# A helical minibinder against a STAS domain

The surface this binder covers is mostly helical. It runs from a helix rich in arginine and lysine, across a hydrophobic stretch bordered by acidic residues, to a patch of small side chains. It belongs to a STAS domain-containing protein from Candidatus Marinimicrobia, and the sequence used may be just one domain of that protein.

Target sequence: MVDFPFSLVKLDDVIVLRIGGYLDRRGIKHLREILLENYADIETPIVVNFSNGEPNSLLVAVFFEILDIRNKDLKKIAFTNLDEPVRRALEATGILSFCTVYVSEAEARGMNR

The starting binder has 66 residues and meets the target with three helices and a loop.

Starting binder: MSYEYKISLLIPIFSKFYNPKDKTKETQELYLKDFRAIKKEMSIDEFDDLFTIAFKEYMKEIDAEQ

Predicted starting complex, target first:
């Protein structure tokens, strides 16, 4: 039924958001709902994995919202698996000025040790 | 506030994040204050429409500079 091209998994030391395709307005609203439910733990880092992800304006808006909620610790938001179109959009809008880019989820999870 | 005015407030936020004064939490908070203020003035659907237009306009400007 709900088959949005993203998943969010809370592990012991990290929240992993995996984006595997284009999110339309309904997908973005669903992502916002899930993230709001998990934002109570603002100390757990979020790693965003763009496996087959596509950039779009509303996903960028969600990332600004995450930055706003987590602005107390810039190290707690990271990105991985950025294809060039996605990386360009995130860089040009300035999101990457305040976030770390890792080569893999495994490397990003090491940020919590 | 008018739709055009709200777009004119969003675009500089992208520019400030892209080329920030410094990478401190204080600077991030300063820039996010305007983002927060704009978002509070409208429904989420209106904000999403506004953000999409501002993002497209900003990306056109960035592309033209390259």
């Amino acid at each position: 039924m709900v088959d949005f091209p993203f998943s969010l998994v809370k592990l012991d030391d990290v929240i992993v958001l995996r984006i595997g395709g284009y999110l339309d307005r309904r997908g973005i609203k669903h992502l916002r709902e899930i993230l709001l439910e998990n934002y109570a733990d603002i100390e757990t880092p979020i790693v965003v994995n763009f496996s087959n992800g596509e950039p779009n304006s509303l996903l960028v808006a969600v990332f600004f919202e995450i930055l706003d909620i987590r602005n107390k610790d810039l190290k707690k938001i990271a990105f991985t698996n950025l294809d060039e179109p996605v990386r360009r959009a995130l860089e040009a809008t300035g999101i990457l000025s305040f976030c770390t880019v890792y080569v893999s989820e495994a490397e990003a999870r090491g940020m919590n040790r | 506030m008018s739709y055009e005015y709200k777009i004119s407030l969003l675009i500089p936020i992208f520019s400030k994040f892209y080329n920030p004064k410094d990478k401190t939490k204080e600077t991030q908070e300063l820039y996010l204050k305007d983002f927060r203020a704009i978002k509070k003035e409208m429904s989420i659907d209106e904000f999403d429409d506004l953000f999409t237009i501002a993002f497209k306009e900003y990306m056109k400007e960035i592309d033209a500079e390259q």

Every structure, gain, loss and neutral result below is an estimate from computation, with no measurement behind it. Each mutant is built from, and compared with, the best design up to that point, called the parent sequence.

## 1. Q28L

Q28L is predicted to be neutral. In the binder's second helix, Gln28 lies against the target's Leu74 and Phe98. Leucine keeps those contacts and also reaches the target's Asn71. A hydrophobic side chain looks natural beside these greasy neighbours, but glutamine apparently covers them about as well. The mutation is not kept.

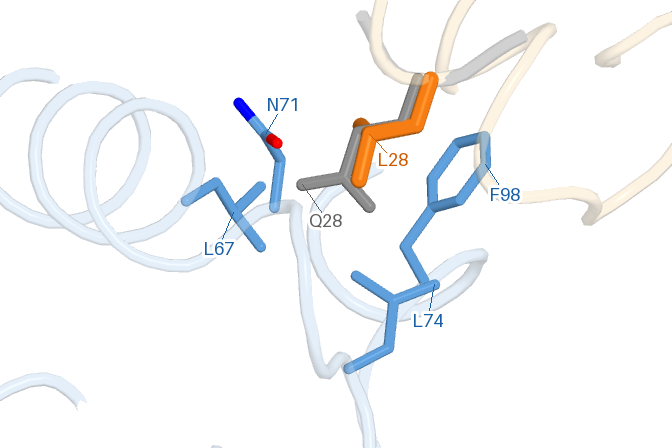
Q28L beside the target's Leu67, Asn71, Leu74 and Phe98, with the old side chain gray, the new one orange and target residues blue. The close-ups each come from a single predicted structure, whose polar contacts are dashed; the discussion ignores those that don't recur across predictions.

## 2. L32D

L32D brings a large predicted loss. One turn further along the second helix, Leu32 rests on the target's Leu67, Asp68 and Asn71. The mutant cannot be placed on the target with confidence, so its contacts are unknown. Aspartate probably suffers both from removing hydrophobic cover and from putting a negative charge next to Asp68.

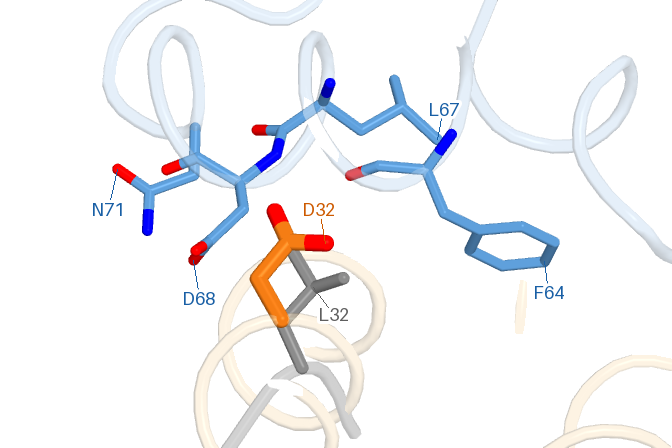
L32D laid onto the parent's pose, near the target's Phe64, Leu67, Asp68 and Asn71.

## 3. K23R

With K23R, the result is a predicted loss. Lys23, in the loop after the binder's first helix, only grazes the target's Ser97 and Phe98. Arginine sits against Ser97, but nearby contacts disappear: the backbone hydrogen bond from binder Phe17 to Ser97, the packing of binder Pro20 on Phe98, and that of binder Lys25 on target Lys72. Since the charge is unchanged, the bulkier tip may be unsettling the loop.

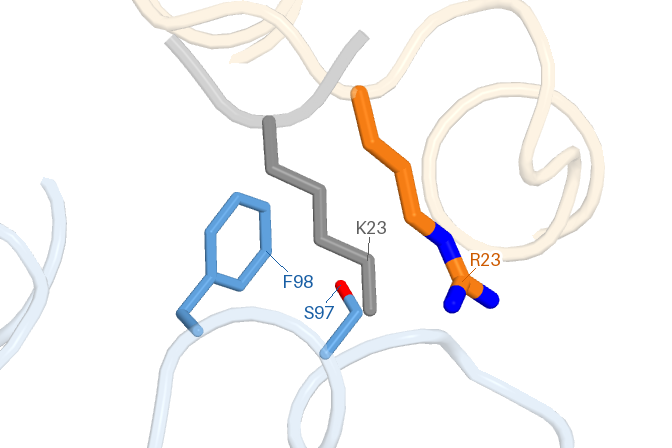
K23R next to the target's Ser97 and Phe98.

## 4. R36Y

A predicted loss follows R36Y. Arg36, in the second helix, forms a salt bridge with the target's Asp68. Tyrosine still touches Asp68 but has no charge to pair with it, and the neighbouring bridge from binder Lys39 to target Glu65 also goes. A new contact between binder Glu29 and target Asn71 does not appear to compensate. This acidic edge seems to suit positive partners.

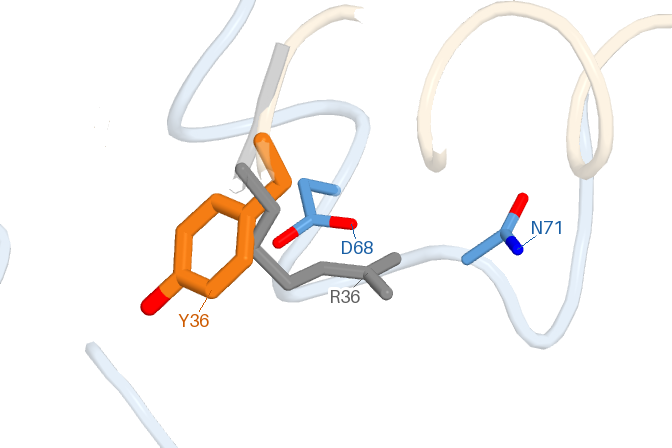
R36Y with the target's Asp68 and Asn71.

## 5. F14M

F14M causes a large predicted loss. Phe14 projects from the first helix onto the target's Phe64 and Thr93, and with methionine there the model finds no reliable binding arrangement. Both side chains are hydrophobic, so the likely difference is shape: a flexible chain is a poor substitute for a rigid, flat ring against Phe64.

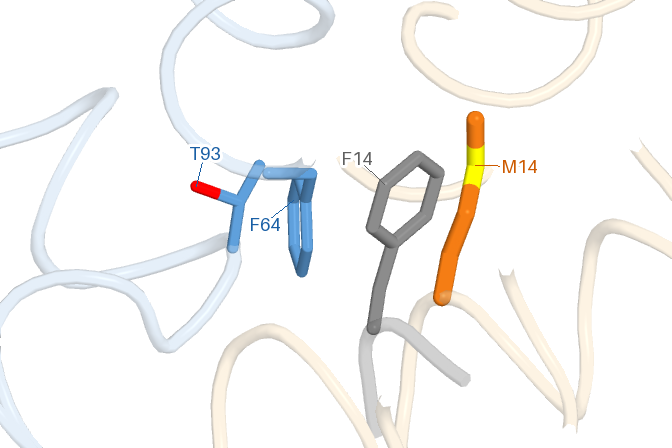
F14M superimposed on the parent's pose, beside the target's Phe64 and Thr93.

## 6. F51Y

For F51Y, the predicted loss is large. Phe51, in the third helix, nestles among the target's Ser57, Val60, Ala61 and Phe64. Tyrosine adds only a hydroxyl, yet the modelled complex becomes uncertain. This mostly nonpolar site plausibly has neither room for the extra oxygen nor a well-placed hydrogen-bond partner for it.

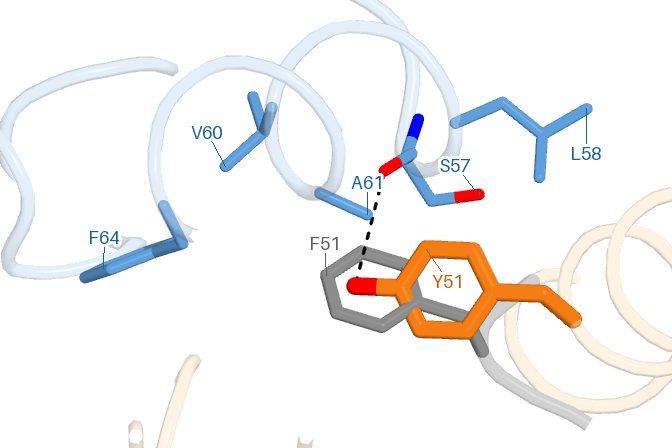
F51Y among the target's Ser57, Leu58, Val60, Ala61 and Phe64.

## 7. D48M

D48M leads to a large predicted loss. Near the start of the third helix, Asp48 forms a salt bridge with the target's Arg32 and touches its Leu58. The mutant yields no dependable pose from which to read new contacts. Methionine gives up the charge pairing, and its slender chain presumably offers too little in return.

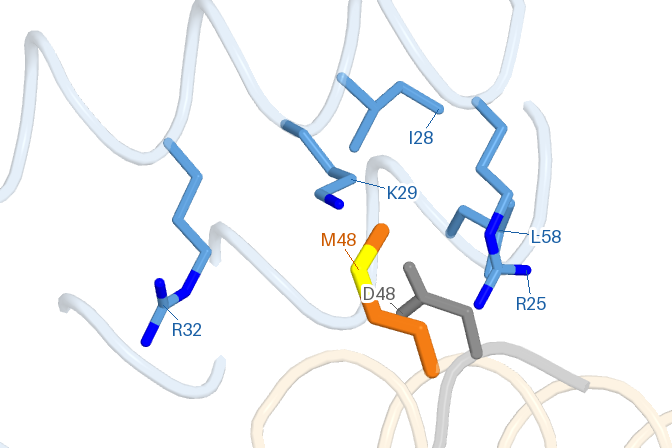
D48M facing the target's Arg25, Ile28, Lys29, Arg32 and Leu58.

## 8. F17T

The outcome of F17T is a large predicted loss. Phe17, in the first helix, covers the target's Phe64, Gly94 and Phe98, while its backbone hydrogen-bonds to Ser97. Of these, threonine retains only Phe98, though it adds a hydrogen bond to the backbone of Thr93. Binder Pro20 also leaves Phe98, and binder Lys25 loses its hold on target Lys72. A small polar residue seems unable to span the space between the target's aromatic rings.

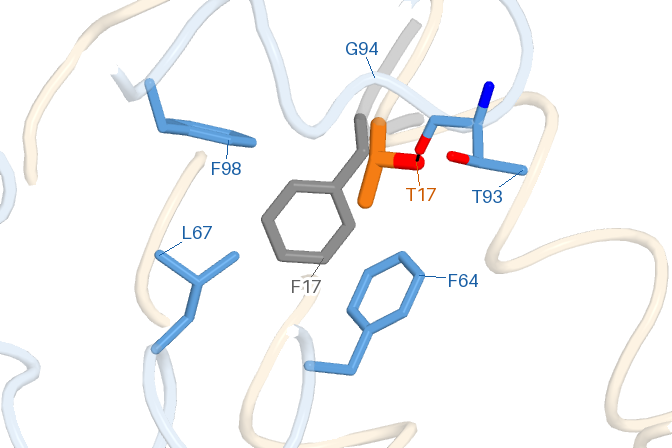
F17T with the target's Phe64, Leu67, Thr93, Gly94 and Phe98.

## 9. F14S

F14S produces a large predicted loss. Where the first helix's Phe14 meets the target's Phe64 and Thr93, serine makes no lasting contact. The interface rearranges: binder Phe17 loses Phe64, Gly94 and its bond to Ser97, while binder Tyr31 moves onto Phe64 and Phe98 and binder Gln28 bonds to the Ser97 backbone. Together with F14M, this suggests that the ring at position 14 helps seat the first helix.

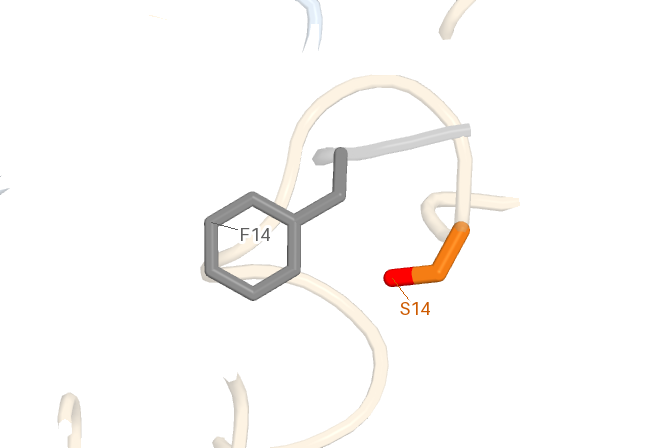
F14S, with the parent binder laid onto the mutant's pose.

## 10. M59W

A large predicted loss comes with M59W. Met59, late in the third helix, lies on the target's Ala92. With tryptophan, no convincing complex emerges. A small target residue need not mean spare room: alanine lets the binder come close, and a rigid indole may not fit where methionine can bend.

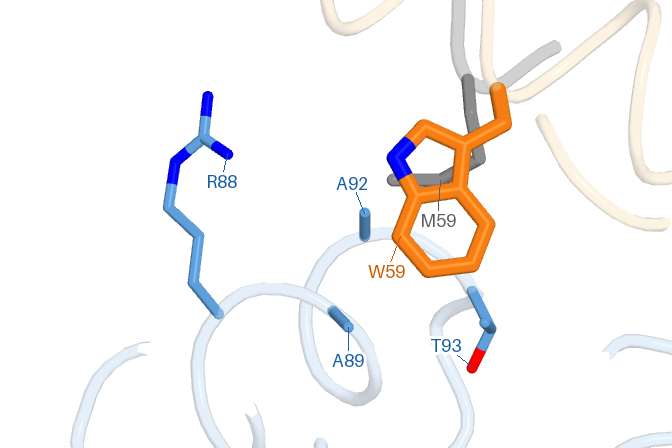
M59W near the target's Arg88, Ala89, Ala92 and Thr93.

## 11. K23M

K23M results in a predicted loss. The loop lysine's light touch on the target's Ser97 and Phe98 gives way to no consistent contact. Binder Pro20 again comes off Phe98, and binder Tyr58 slips from target Thr93. Neither arginine's charge nor methionine's similar shape replaces lysine, so the loop may depend on both properties, though the sparse direct contacts leave this uncertain.

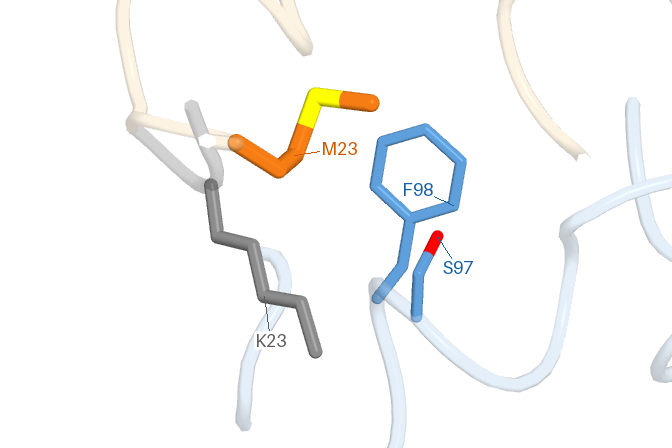
K23M beside the target's Ser97 and Phe98.

## 12. F35M

The model gives F35M a predicted loss. Phe35, in the second helix, lies across the target's Phe64 and Glu65, whereas methionine reaches only Phe64. Binder Phe14 and Phe17 both lose Phe64, and Phe17 also leaves Gly94. Binder Thr27 and Tyr31 pick up contacts around target Thr93, Gly94 and Phe98. The phenylalanines surrounding Phe64 appear to work as a cluster, so changing one displaces the others.

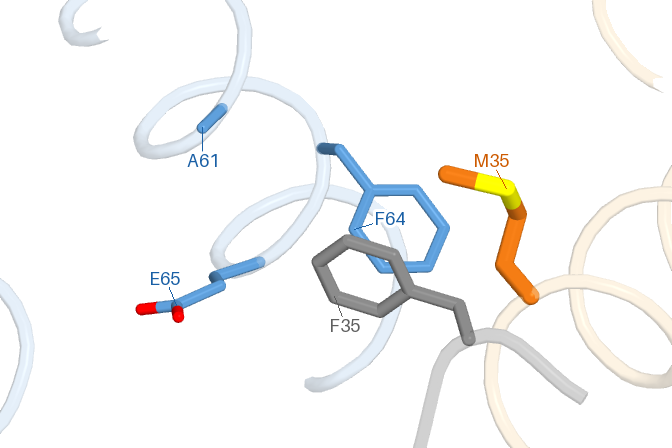
F35M against the target's Ala61, Phe64 and Glu65.

## 13. Y18K

Y18K yields a predicted gain. Tyr18, at the end of the first helix, touches the target's Glu91 and Ala92, and lysine keeps only Ala92. A positive charge near Glu91 could help, but no salt bridge appears, so the contacts do not explain the result. Y18K is carried forward into the new parent sequence.

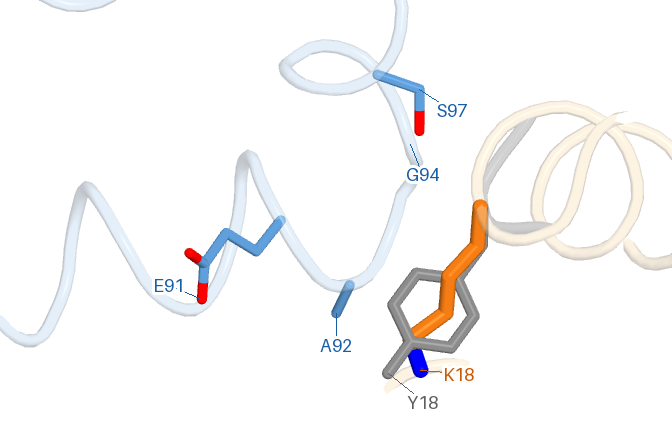
Y18K with the target's Glu91, Ala92, Gly94 and Ser97.

## 14. Y58I

Y58I gives a predicted loss relative to the new parent. Tyr58, in the third helix, sits on the target's Ala92 and Thr93 and hydrogen-bonds to the Ala92 backbone. Isoleucine touches only Ala92 and has no hydroxyl for that bond. Binder Phe55 and Met59 shift to target Ala89, leaving Val60 and Ala92 respectively, and binder Phe35 loses Glu65. Tyrosine's reach and polar tip probably help hold this helix in register.

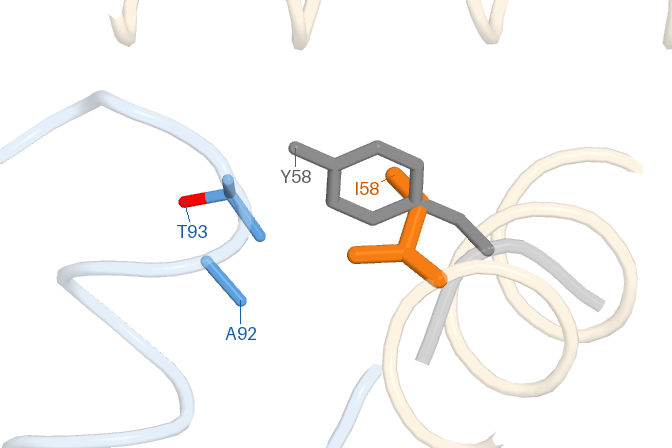
Y58I beside the target's Ala92 and Thr93.

## 15. L32F

No clear gain or loss is predicted for L32F. In the current parent, the second helix's Leu32 contacts the target's Leu67 and Asp68. Phenylalanine keeps both and extends to Phe64, while binder Pro20 loses target Ser97. Read alongside L32D, this suggests that the site wants a hydrophobic residue but tolerates different shapes. Leucine stays.

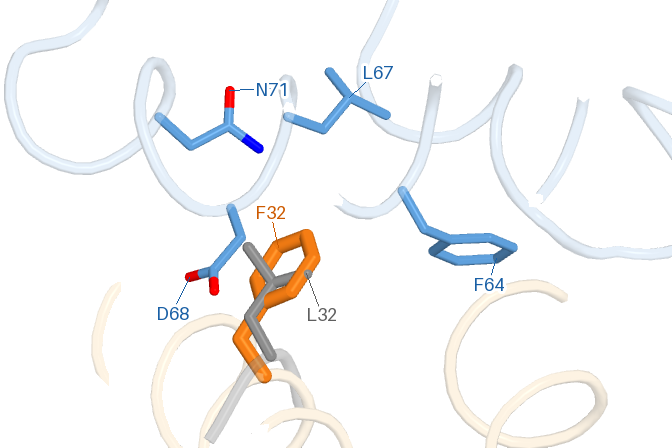
L32F among the target's Phe64, Leu67, Asp68 and Asn71.

## 16. D48W

D48W brings a predicted gain. In this parent, the third helix's Asp48 pairs with the target's Arg25 and Arg32 and touches Leu58. Tryptophan gives up the salt bridges and spreads over Arg25, Ile28, Lys29, Arg32 and Leu58. Arginine and lysine have long hydrocarbon stems and positive tips, both of which can interact well with an indole. That broad face may supply what methionine could not, although D48M was made in an earlier parent.

Elsewhere, binder Lys18 and Lys23 gain hydrogen bonds to target Ser97, and binder Lys25 trades its bond to Lys72 for contact with Asn71. Binder Leu32 and Phe55 lose Leu67 and Val60, respectively. D48W joins the parent sequence.

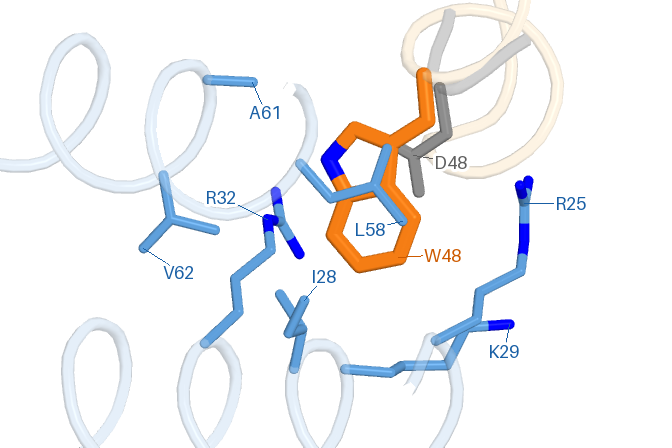
D48W with the target's Arg25, Ile28, Lys29, Arg32, Leu58, Ala61 and Val62.

## 17. F17L

With F17L comes a predicted loss. Leucine preserves the first-helix phenylalanine's contacts with the target's Phe64, Gly94 and Phe98, as well as the backbone bond to Ser97. Binder Leu32 and Phe55 even regain Leu67 and Val60. However, binder Lys23 loses its bond to Ser97, and binder Glu29 comes close to the similarly charged target Asp68. Leucine may fill the site less completely than a ring, even while touching the same residues. The mutation is dropped.

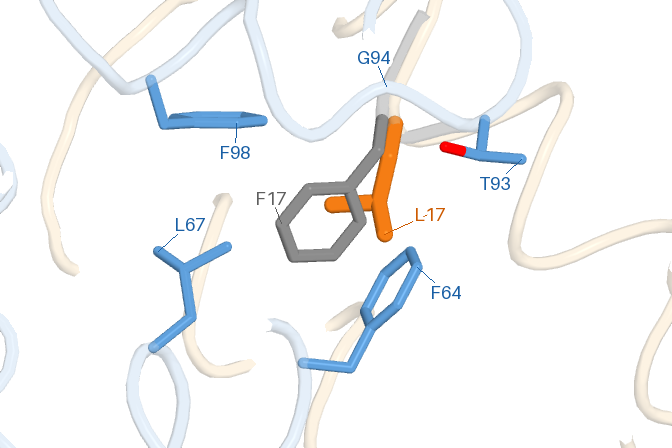
F17L among the target's Phe64, Leu67, Thr93, Gly94 and Phe98.

## The resulting design

The best design is Y18K+D48W, a large predicted gain over the start, with a confidently modelled interface.

Final binder: MSYEYKISLLIPIFSKFKNPKDKTKETQELYLKDFRAIKKEMSIDEFWDLFTIAFKEYMKEIDAEQ

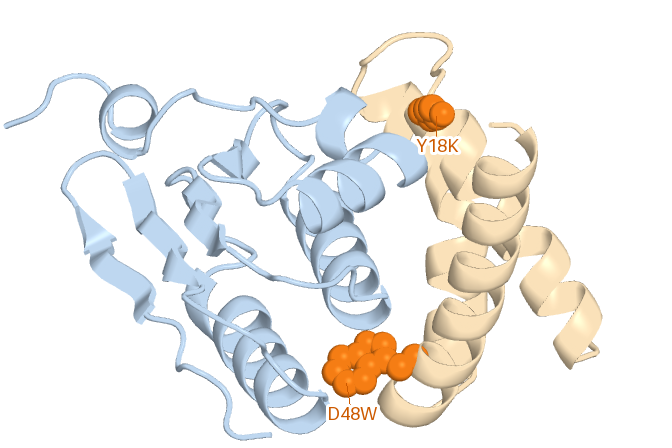
The whole final complex, with the target pale blue, the binder pale orange and the Y18K+D48W side chains as orange spheres.

## What the target wants

The predictions favor an aromatic core around the target's Phe64, built from binder Phe14, Phe17, Phe35 and Phe51. Every replacement tried there brings a predicted loss, even methionine, leucine or tyrosine. Beside this core, binder position 32 accepts leucine or phenylalanine, and position 28 glutamine or leucine.

On the target's basic helix, the models prefer a broad tryptophan at binder position 48. Binder Asp45 and Asp49 form salt bridges alongside it, though neither is tested by mutation. The acidic edge formed by the target's Glu65 and Asp68 pairs with binder Lys39 and Arg36. Around the target's Ala92 and Ser97, the favored binder residues are lysine at 18 and 23, tyrosine at 58 and methionine at 59.

The predictions argue against thinning the aromatic core, adding a hydroxyl at binder position 51, placing an acid near the target's Asp68, or crowding its Ala92 with tryptophan.